# Nanobody variants against Shufflon protein B

The target is Shufflon protein B, from Enterobacteriaceae.

Target sequence: MATAQATGWRFPGATATCPTGKRVTGGGGICTSRTGYIWLTRSFPSANNSWSAACDTTEDQNGSITVYAICQ

Starting nanobody (VHH): QVQLQESGGGLVQPGSSLRLSCAASGFTFSDYYMHWVRQAPGKGPEWVSIINDEGDAINYATSVKGRFSISRDNPSKTLYLQMNSLRPEDSAVYYCARTDPFSSYNYDELLRKYRGQGTQVTVSS

Structure prediction before any mutation:
Amino acid sequence: MATAQATGWRFPGATATCPTGKRVTGGGGICTSRTGYIWLTRSFPSANNSWSAACDTTEDQNGSITVYAICQ
Amino acid sequence: QVQLQESGGGLVQPGSSLRLSCAASGFTFSDYYMHWVRQAPGKGPEWVSIINDEGDAINYATSVKGRFSISRDNPSKTLYLQMNSLRPEDSAVYYCARTDPFSSYNYDELLRKYRGQGTQVTVSS
């Protein structure tokens, strides 16, 4: 399983990429913020070996995202 | 080369409307979130509005909500800002900016990354 983690203002996003030679077979993302008001807005296989996701905090605050790619 | 060119600014009276345009080239416009950012003389940049890559999710700074409307036309690679009920405090240079939906930016990075030369909006009596 590959992961990617990032923090950003309002619209954090990230991409998790499988190791060379493996393909993505599933994935997901977790969005977190100080207030708990945050939404996962995109989550999908962005390439044959990658999963991408994005959040929106909907407020003037930072949010964090962790993206997971299940690789085979 | 990524290029963004803003236009449509001018000198207007309070209560007037203006429509800003931002022409984009050098990247796949429909893959990116777009923003409007403004900067008044002697102040730091201020985020104004966002529109997502498909144009179906939009947000505004509290100071402009209800008066400004962001839109995009992906086929023509153009971003717009309709500004109604303009006030003197809206006077600024307005910039368009892009962000990658799957990257993360702190506030200062977002306000400075990949923006054009700006278009001046001046609201005075």

All structures and binding outcomes described here are computational predictions, not experimental measurements.

## Candidate 1

Q: The binder's Phe102, in CDR3, rests against target Phe44, Ser52, Ala53 and Ala54 and shares a backbone hydrogen bond with target Ala14. What does F102Y do?

A: It ranks far worse than the starting design and is dropped. No reliable binding position emerges. The likely reason is that this largely nonpolar patch cannot accommodate an added hydroxyl.

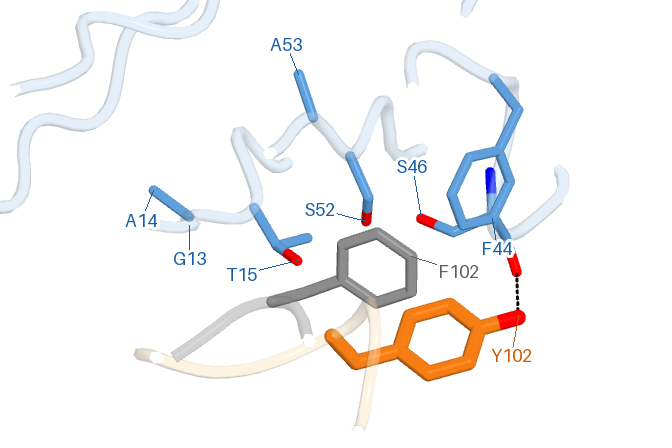
F102Y near target Ala14, Phe44, Ser52 and Ala53, with the old side chain gray, the new one orange and target residues blue. Here and below, any dashes link polar atoms that lie close in one sampled model; the discussion ignores those that don't recur across predictions.

## Candidate 2

Q: In CDR2, Asn52 only grazes target Arg42. How does N52E fare?

A: The calculation strongly disfavors it, so Asn52 stays. The binder can no longer be placed with confidence. A nearby arginine might seem to invite an acid, but glutamate may be too long for this spot.

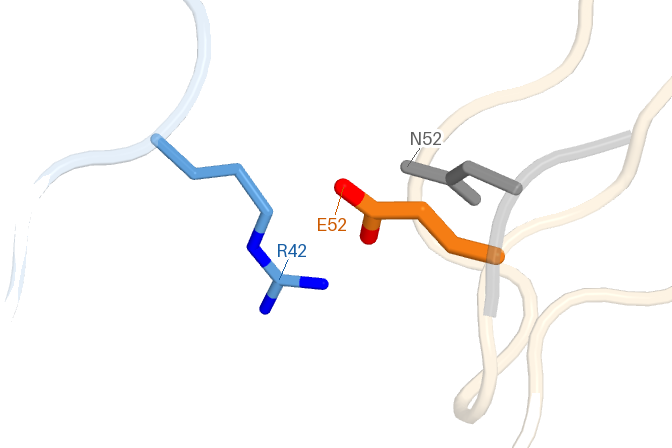
N52E beside target Arg42.

## Candidate 3

Q: Tyr105 of CDR3 hydrogen-bonds to target Trp9, backbone to backbone. What follows from Y105E?

A: Binding is predicted to weaken greatly, and the edit is discarded. The arrangement of the complex becomes uncertain. Glutamate offers the same backbone atoms, so the tyrosine side chain may matter indirectly, perhaps by supporting the loop.

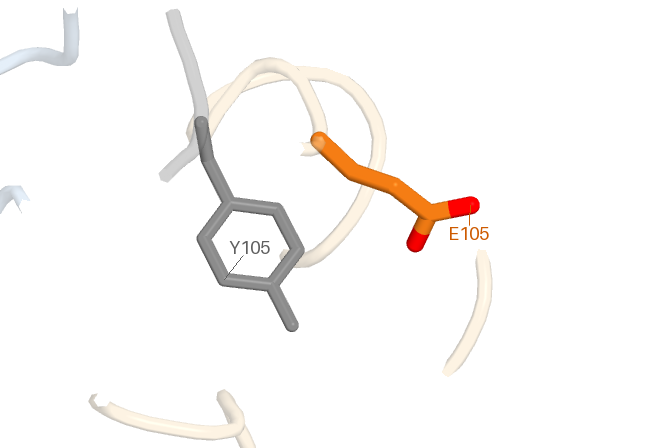
Y105E laid onto the earlier design's pose, with no target residue close enough to draw.

## Candidate 4

Q: Asn59 of CDR2 lightly brushes target Arg10 and Thr58. Where does N59E rank?

A: It ranks far worse, leaving the starting nanobody as the best design so far. There is no dependable bound structure to explain why, though the longer side chain may fit poorly.

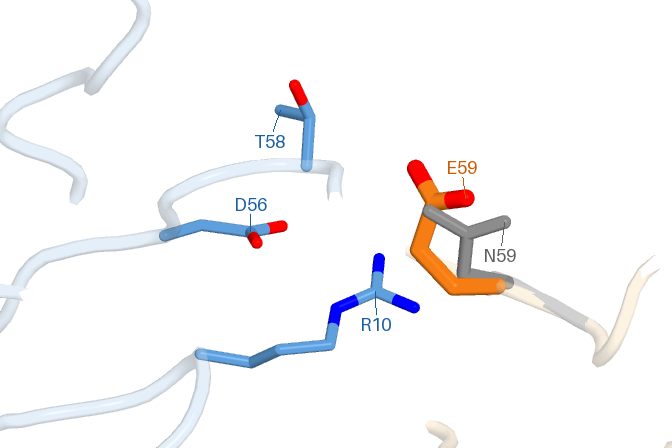
N59E laid onto the earlier design's pose, near target Arg10, Asp56 and Thr58.

## Candidate 5

Q: Tyr107 of CDR3 lies against target Trp9. What is the effect of Y107K?

A: The calculation favors it, making this the best design so far. Lys107 still packs against Trp9 and adds a salt bridge to target Asp60, while binder Leu110 gains contact with target Phe11. Lysine probably suits the site because its hydrocarbon stem can cover the ring while its charged tip reaches the acid.

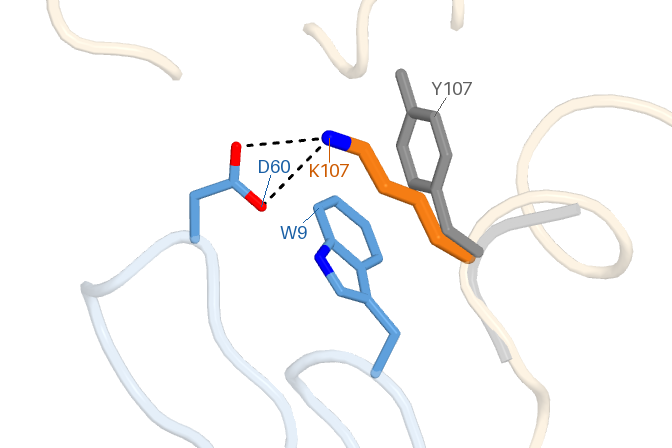
Y107K with target Trp9 and Asp60.

## Candidate 6

Q: The backbone of Ser103, in CDR3, hydrogen-bonds to that of target Gly13. How does S103R compare?

A: The ranking is about the same, and Ser103 is retained. Arg103 makes only glancing contact with target Phe11, Pro12, Gly13 and Ala14, so the long side chain apparently finds no useful partner.

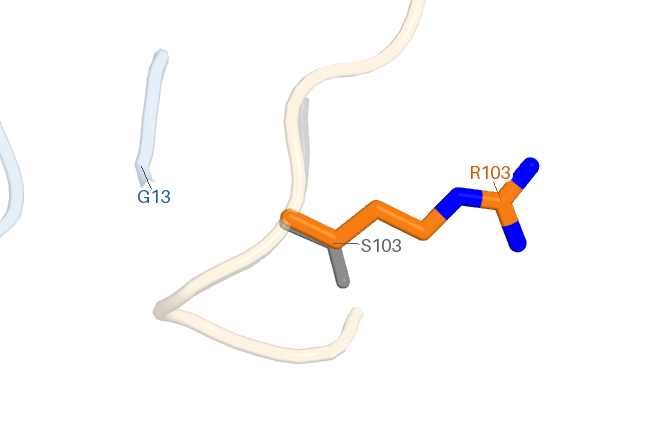
S103R beside target Gly13.

## Candidate 7

Q: Asp53 of CDR2 forms a salt bridge with target Arg42. What happens with D53A?

A: The edit is predicted to destabilize the complex and is not kept. Ala53 has no consistent contact with the target, which suggests that the charge pair contributes to the interface.

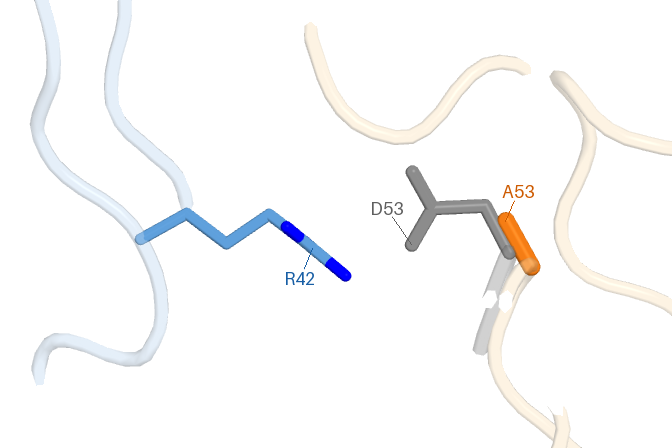
D53A beside target Arg42.

## Candidate 8

Q: In CDR3, Ser103 bonds through its backbone to target Gly13, and Leu110 touches target Trp9 and Phe11. What does S103R + L110I do?

A: The pair ranks better, and both edits join Lys107 in the best design so far. Arg103 holds the backbone bond and Ile110 packs against Trp9, but neither Ile110 nor binder His35 now packs against Phe11. Since S103R alone changed little, L110I probably makes the difference, by itself or together with the arginine. The contacts do not explain the gain.

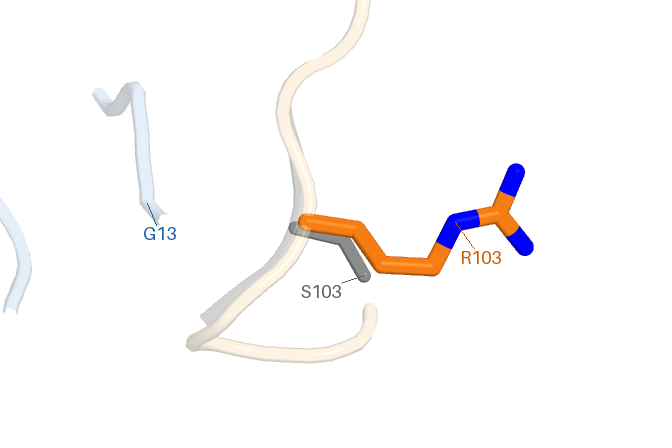
The S103R edit of the pair, beside target Gly13.

## Candidate 9

Q: The binder's Arg103 now makes the backbone bond to target Gly13. What comes of reversing its charge with R103E?

A: Predicted binding is essentially unchanged, so Arg103 stays. Glu103 makes the same bond, suggesting that the backbone matters more here than the side chain's charge.

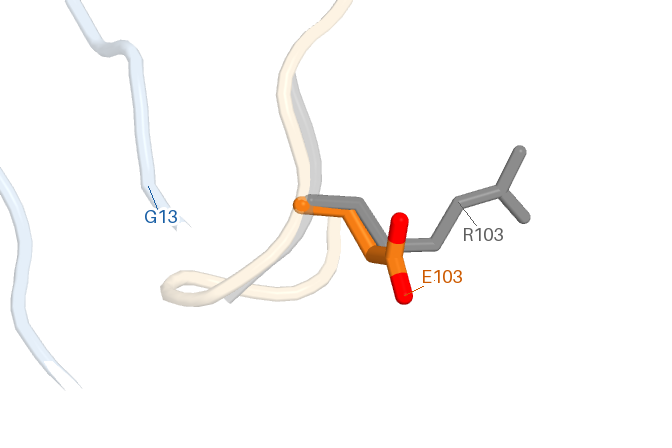
R103E beside target Gly13.

## Candidate 10

Q: Ile50 of CDR2 contacts target Phe11, while Ser104 of CDR3 sits against target Pro12 and hydrogen-bonds to the backbone of target Gly13. How does I50W + S104Y fare?

A: It is heavily disfavored by the calculation, and neither edit is carried forward. No trustworthy pose results. Both edits add bulk, so crowding is plausible, but their effects cannot be separated.

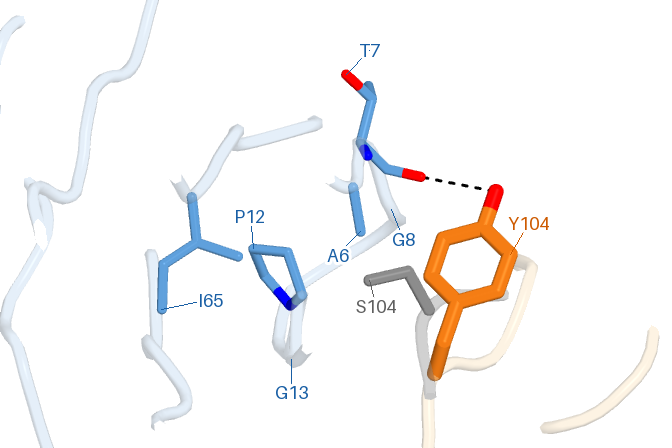
The S104Y edit of the pair, among target Ala6, Thr7, Gly8, Pro12, Gly13 and Ile65.

## Candidate 11

Q: In the best design so far, Phe102 nestles against target Arg42, Phe44, Ser52, Ala53 and Ala54. Where does F102W rank?

A: It ranks worse, and phenylalanine remains. Trp102 touches the same residues and also makes a backbone hydrogen bond with target Ala14, so the contacts do not account for the loss. The larger ring may fit the patch less comfortably.

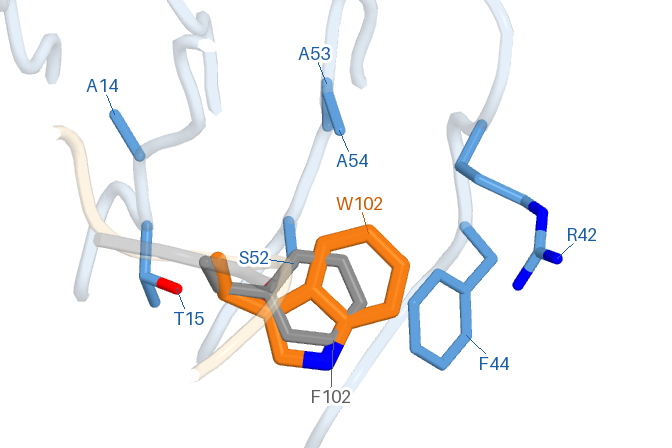
F102W among target Ala14, Arg42, Phe44, Ser52, Ala53 and Ala54.

## Candidate 12

Q: The binder's Ser104 touches target Pro12 and bonds to the backbone of target Gly13. What does S104T do?

A: It is predicted to weaken binding sharply and is set aside. Thr104 keeps both interactions and also meets target Ala6, Thr7 and Gly8. Elsewhere, binder His35 and Leu111 gain contact with target Phe11 and Trp9, respectively, while binder Phe102 loses target Ala53. The extra methyl group may act as a wedge in a tight space, shifting the loop.

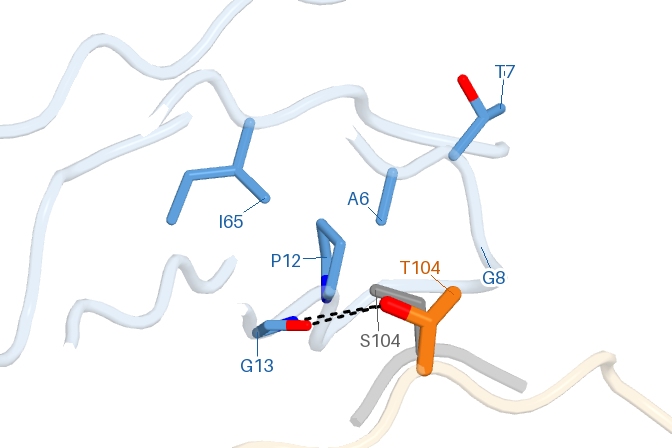
S104T among target Ala6, Thr7, Gly8, Pro12, Gly13 and Ile65.

## Candidate 13

Q: The binder's Asn59 now skims target Arg10, Phe11, Asp56, Thr57 and Thr58. How does N59D compare?

A: It ranks about level, and Asn59 is kept. Asp59 forms a salt bridge with Arg10, perhaps offset by the cost of shedding water or by repulsion from Asp56. Because aspartate is tolerated, the result for N59E may reflect length more than charge, although that edit was made in an earlier design.

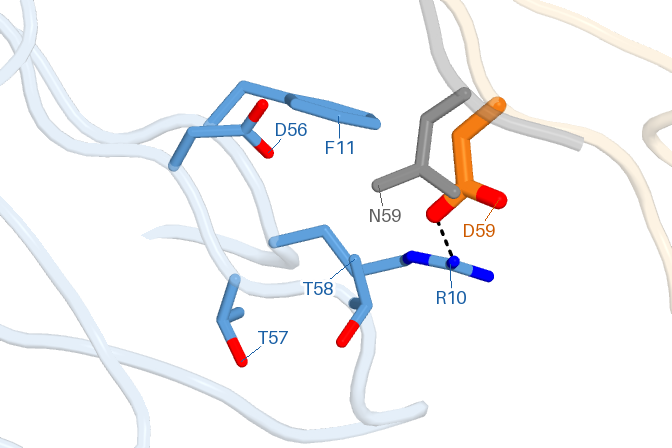
N59D with target Arg10, Phe11, Asp56, Thr57 and Thr58.

## Candidate 14

Q: The binder's Tyr105 still pairs its backbone with that of target Trp9. What is the effect of Y105F?

A: The calculation disfavors it, so tyrosine stays. The backbone bond survives and binder His35 regains contact with target Phe11, which leaves the decline unexplained. Both Y105E and Y105F remove the phenolic hydroxyl, which may help to shape the loop.

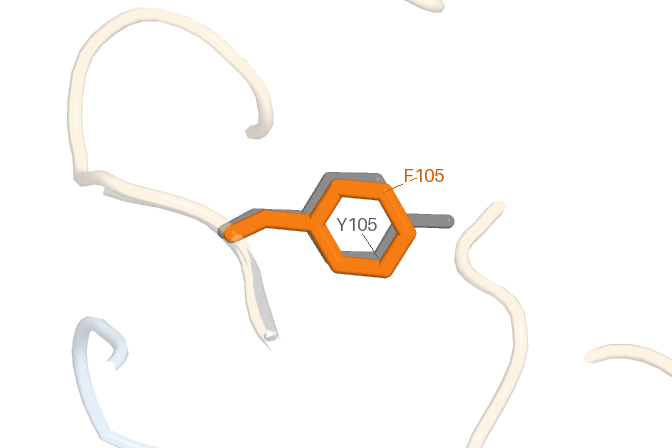
Y105F, with no target residue near enough to be shown.

## Candidate 15

Q: In CDR3, Pro101 just reaches target Gly13 and Ala54, and Phe102 covers target Arg42, Phe44, Ser52, Ala53 and Ala54. What happens with P101N + F102R?

A: The pair is predicted to destabilize the complex severely and is dropped. The binder has no well-defined placement. Losing proline could loosen the loop, and arginine could be a poor match for the patch, but neither edit can be singled out.

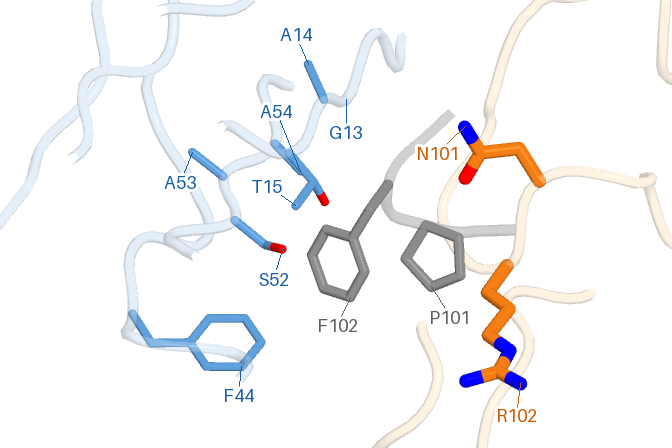
P101N + F102R laid onto the earlier design's pose, near target Gly13, Ala14, Phe44, Ser52, Ala53 and Ala54.

## Candidate 16

Q: Ala57 of CDR2 makes no lasting contact with the target. How does A57R fare?

A: It is predicted to strengthen binding and is kept. Arg57 lies against target Thr41 and forms a salt bridge with target Asp56. Its length probably lets it span a gap that alanine cannot.

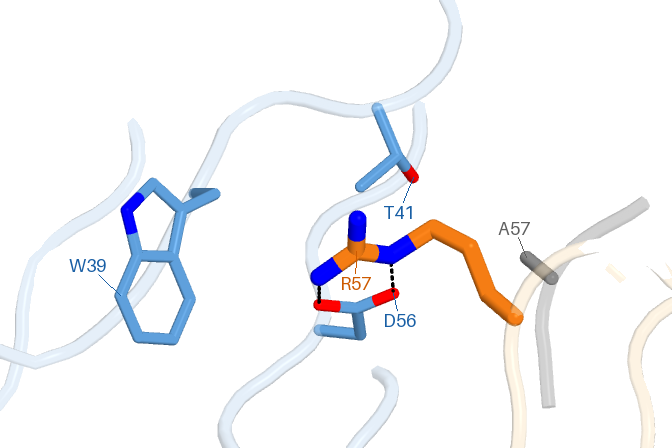
A57R with target Trp39, Thr41 and Asp56.

## The overall best design

Candidate 16, carrying A57R + S103R + Y107K + L110I, ranks far better than the starting design. Its interface is predicted with moderate confidence.

Final sequence: QVQLQESGGGLVQPGSSLRLSCAASGFTFSDYYMHWVRQAPGKGPEWVSIINDEGDRINYATSVKGRFSISRDNPSKTLYLQMNSLRPEDSAVYYCARTDPFRSYNKDEILRKYRGQGTQVTVSS

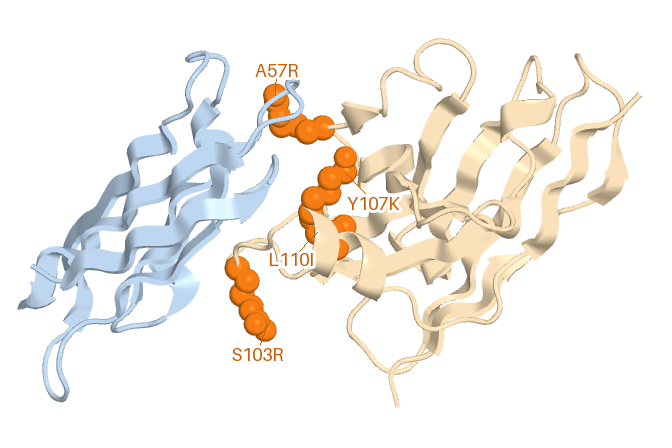
The whole final complex, with the target pale blue, the binder pale orange and side chains that differ from the start as orange spheres.

## What this target wants from a binder

The predictions favor a CDR3 whose residues 102 to 105 hydrogen-bond to the target backbone at Ala14, Gly13 and Trp9. Among the residues tried, they prefer phenylalanine at 102 for the patch around target Phe44, a small serine at 104 and tyrosine at 105. Binder position 103 accepts either charge.

Target Trp9 and Phe11 call for nonpolar packing, supplied by the binder's framework Trp47, along with Ile50, Ile110 and Lys107. The salt bridge from Lys107 to target Asp60 is absent from the final model, so its importance is uncertain. In CDR2, the calculation favors complementary charges, with Asp53 facing target Arg42 and Arg57 facing target Asp56.

The predictions argue against larger rings at binder position 102, even an added methyl at 104, replacing Tyr105, removing the acid at 53, and glutamate at 52 or 59. Added contacts alone do not ensure a better ranking, and appear to help only when the existing fit is preserved.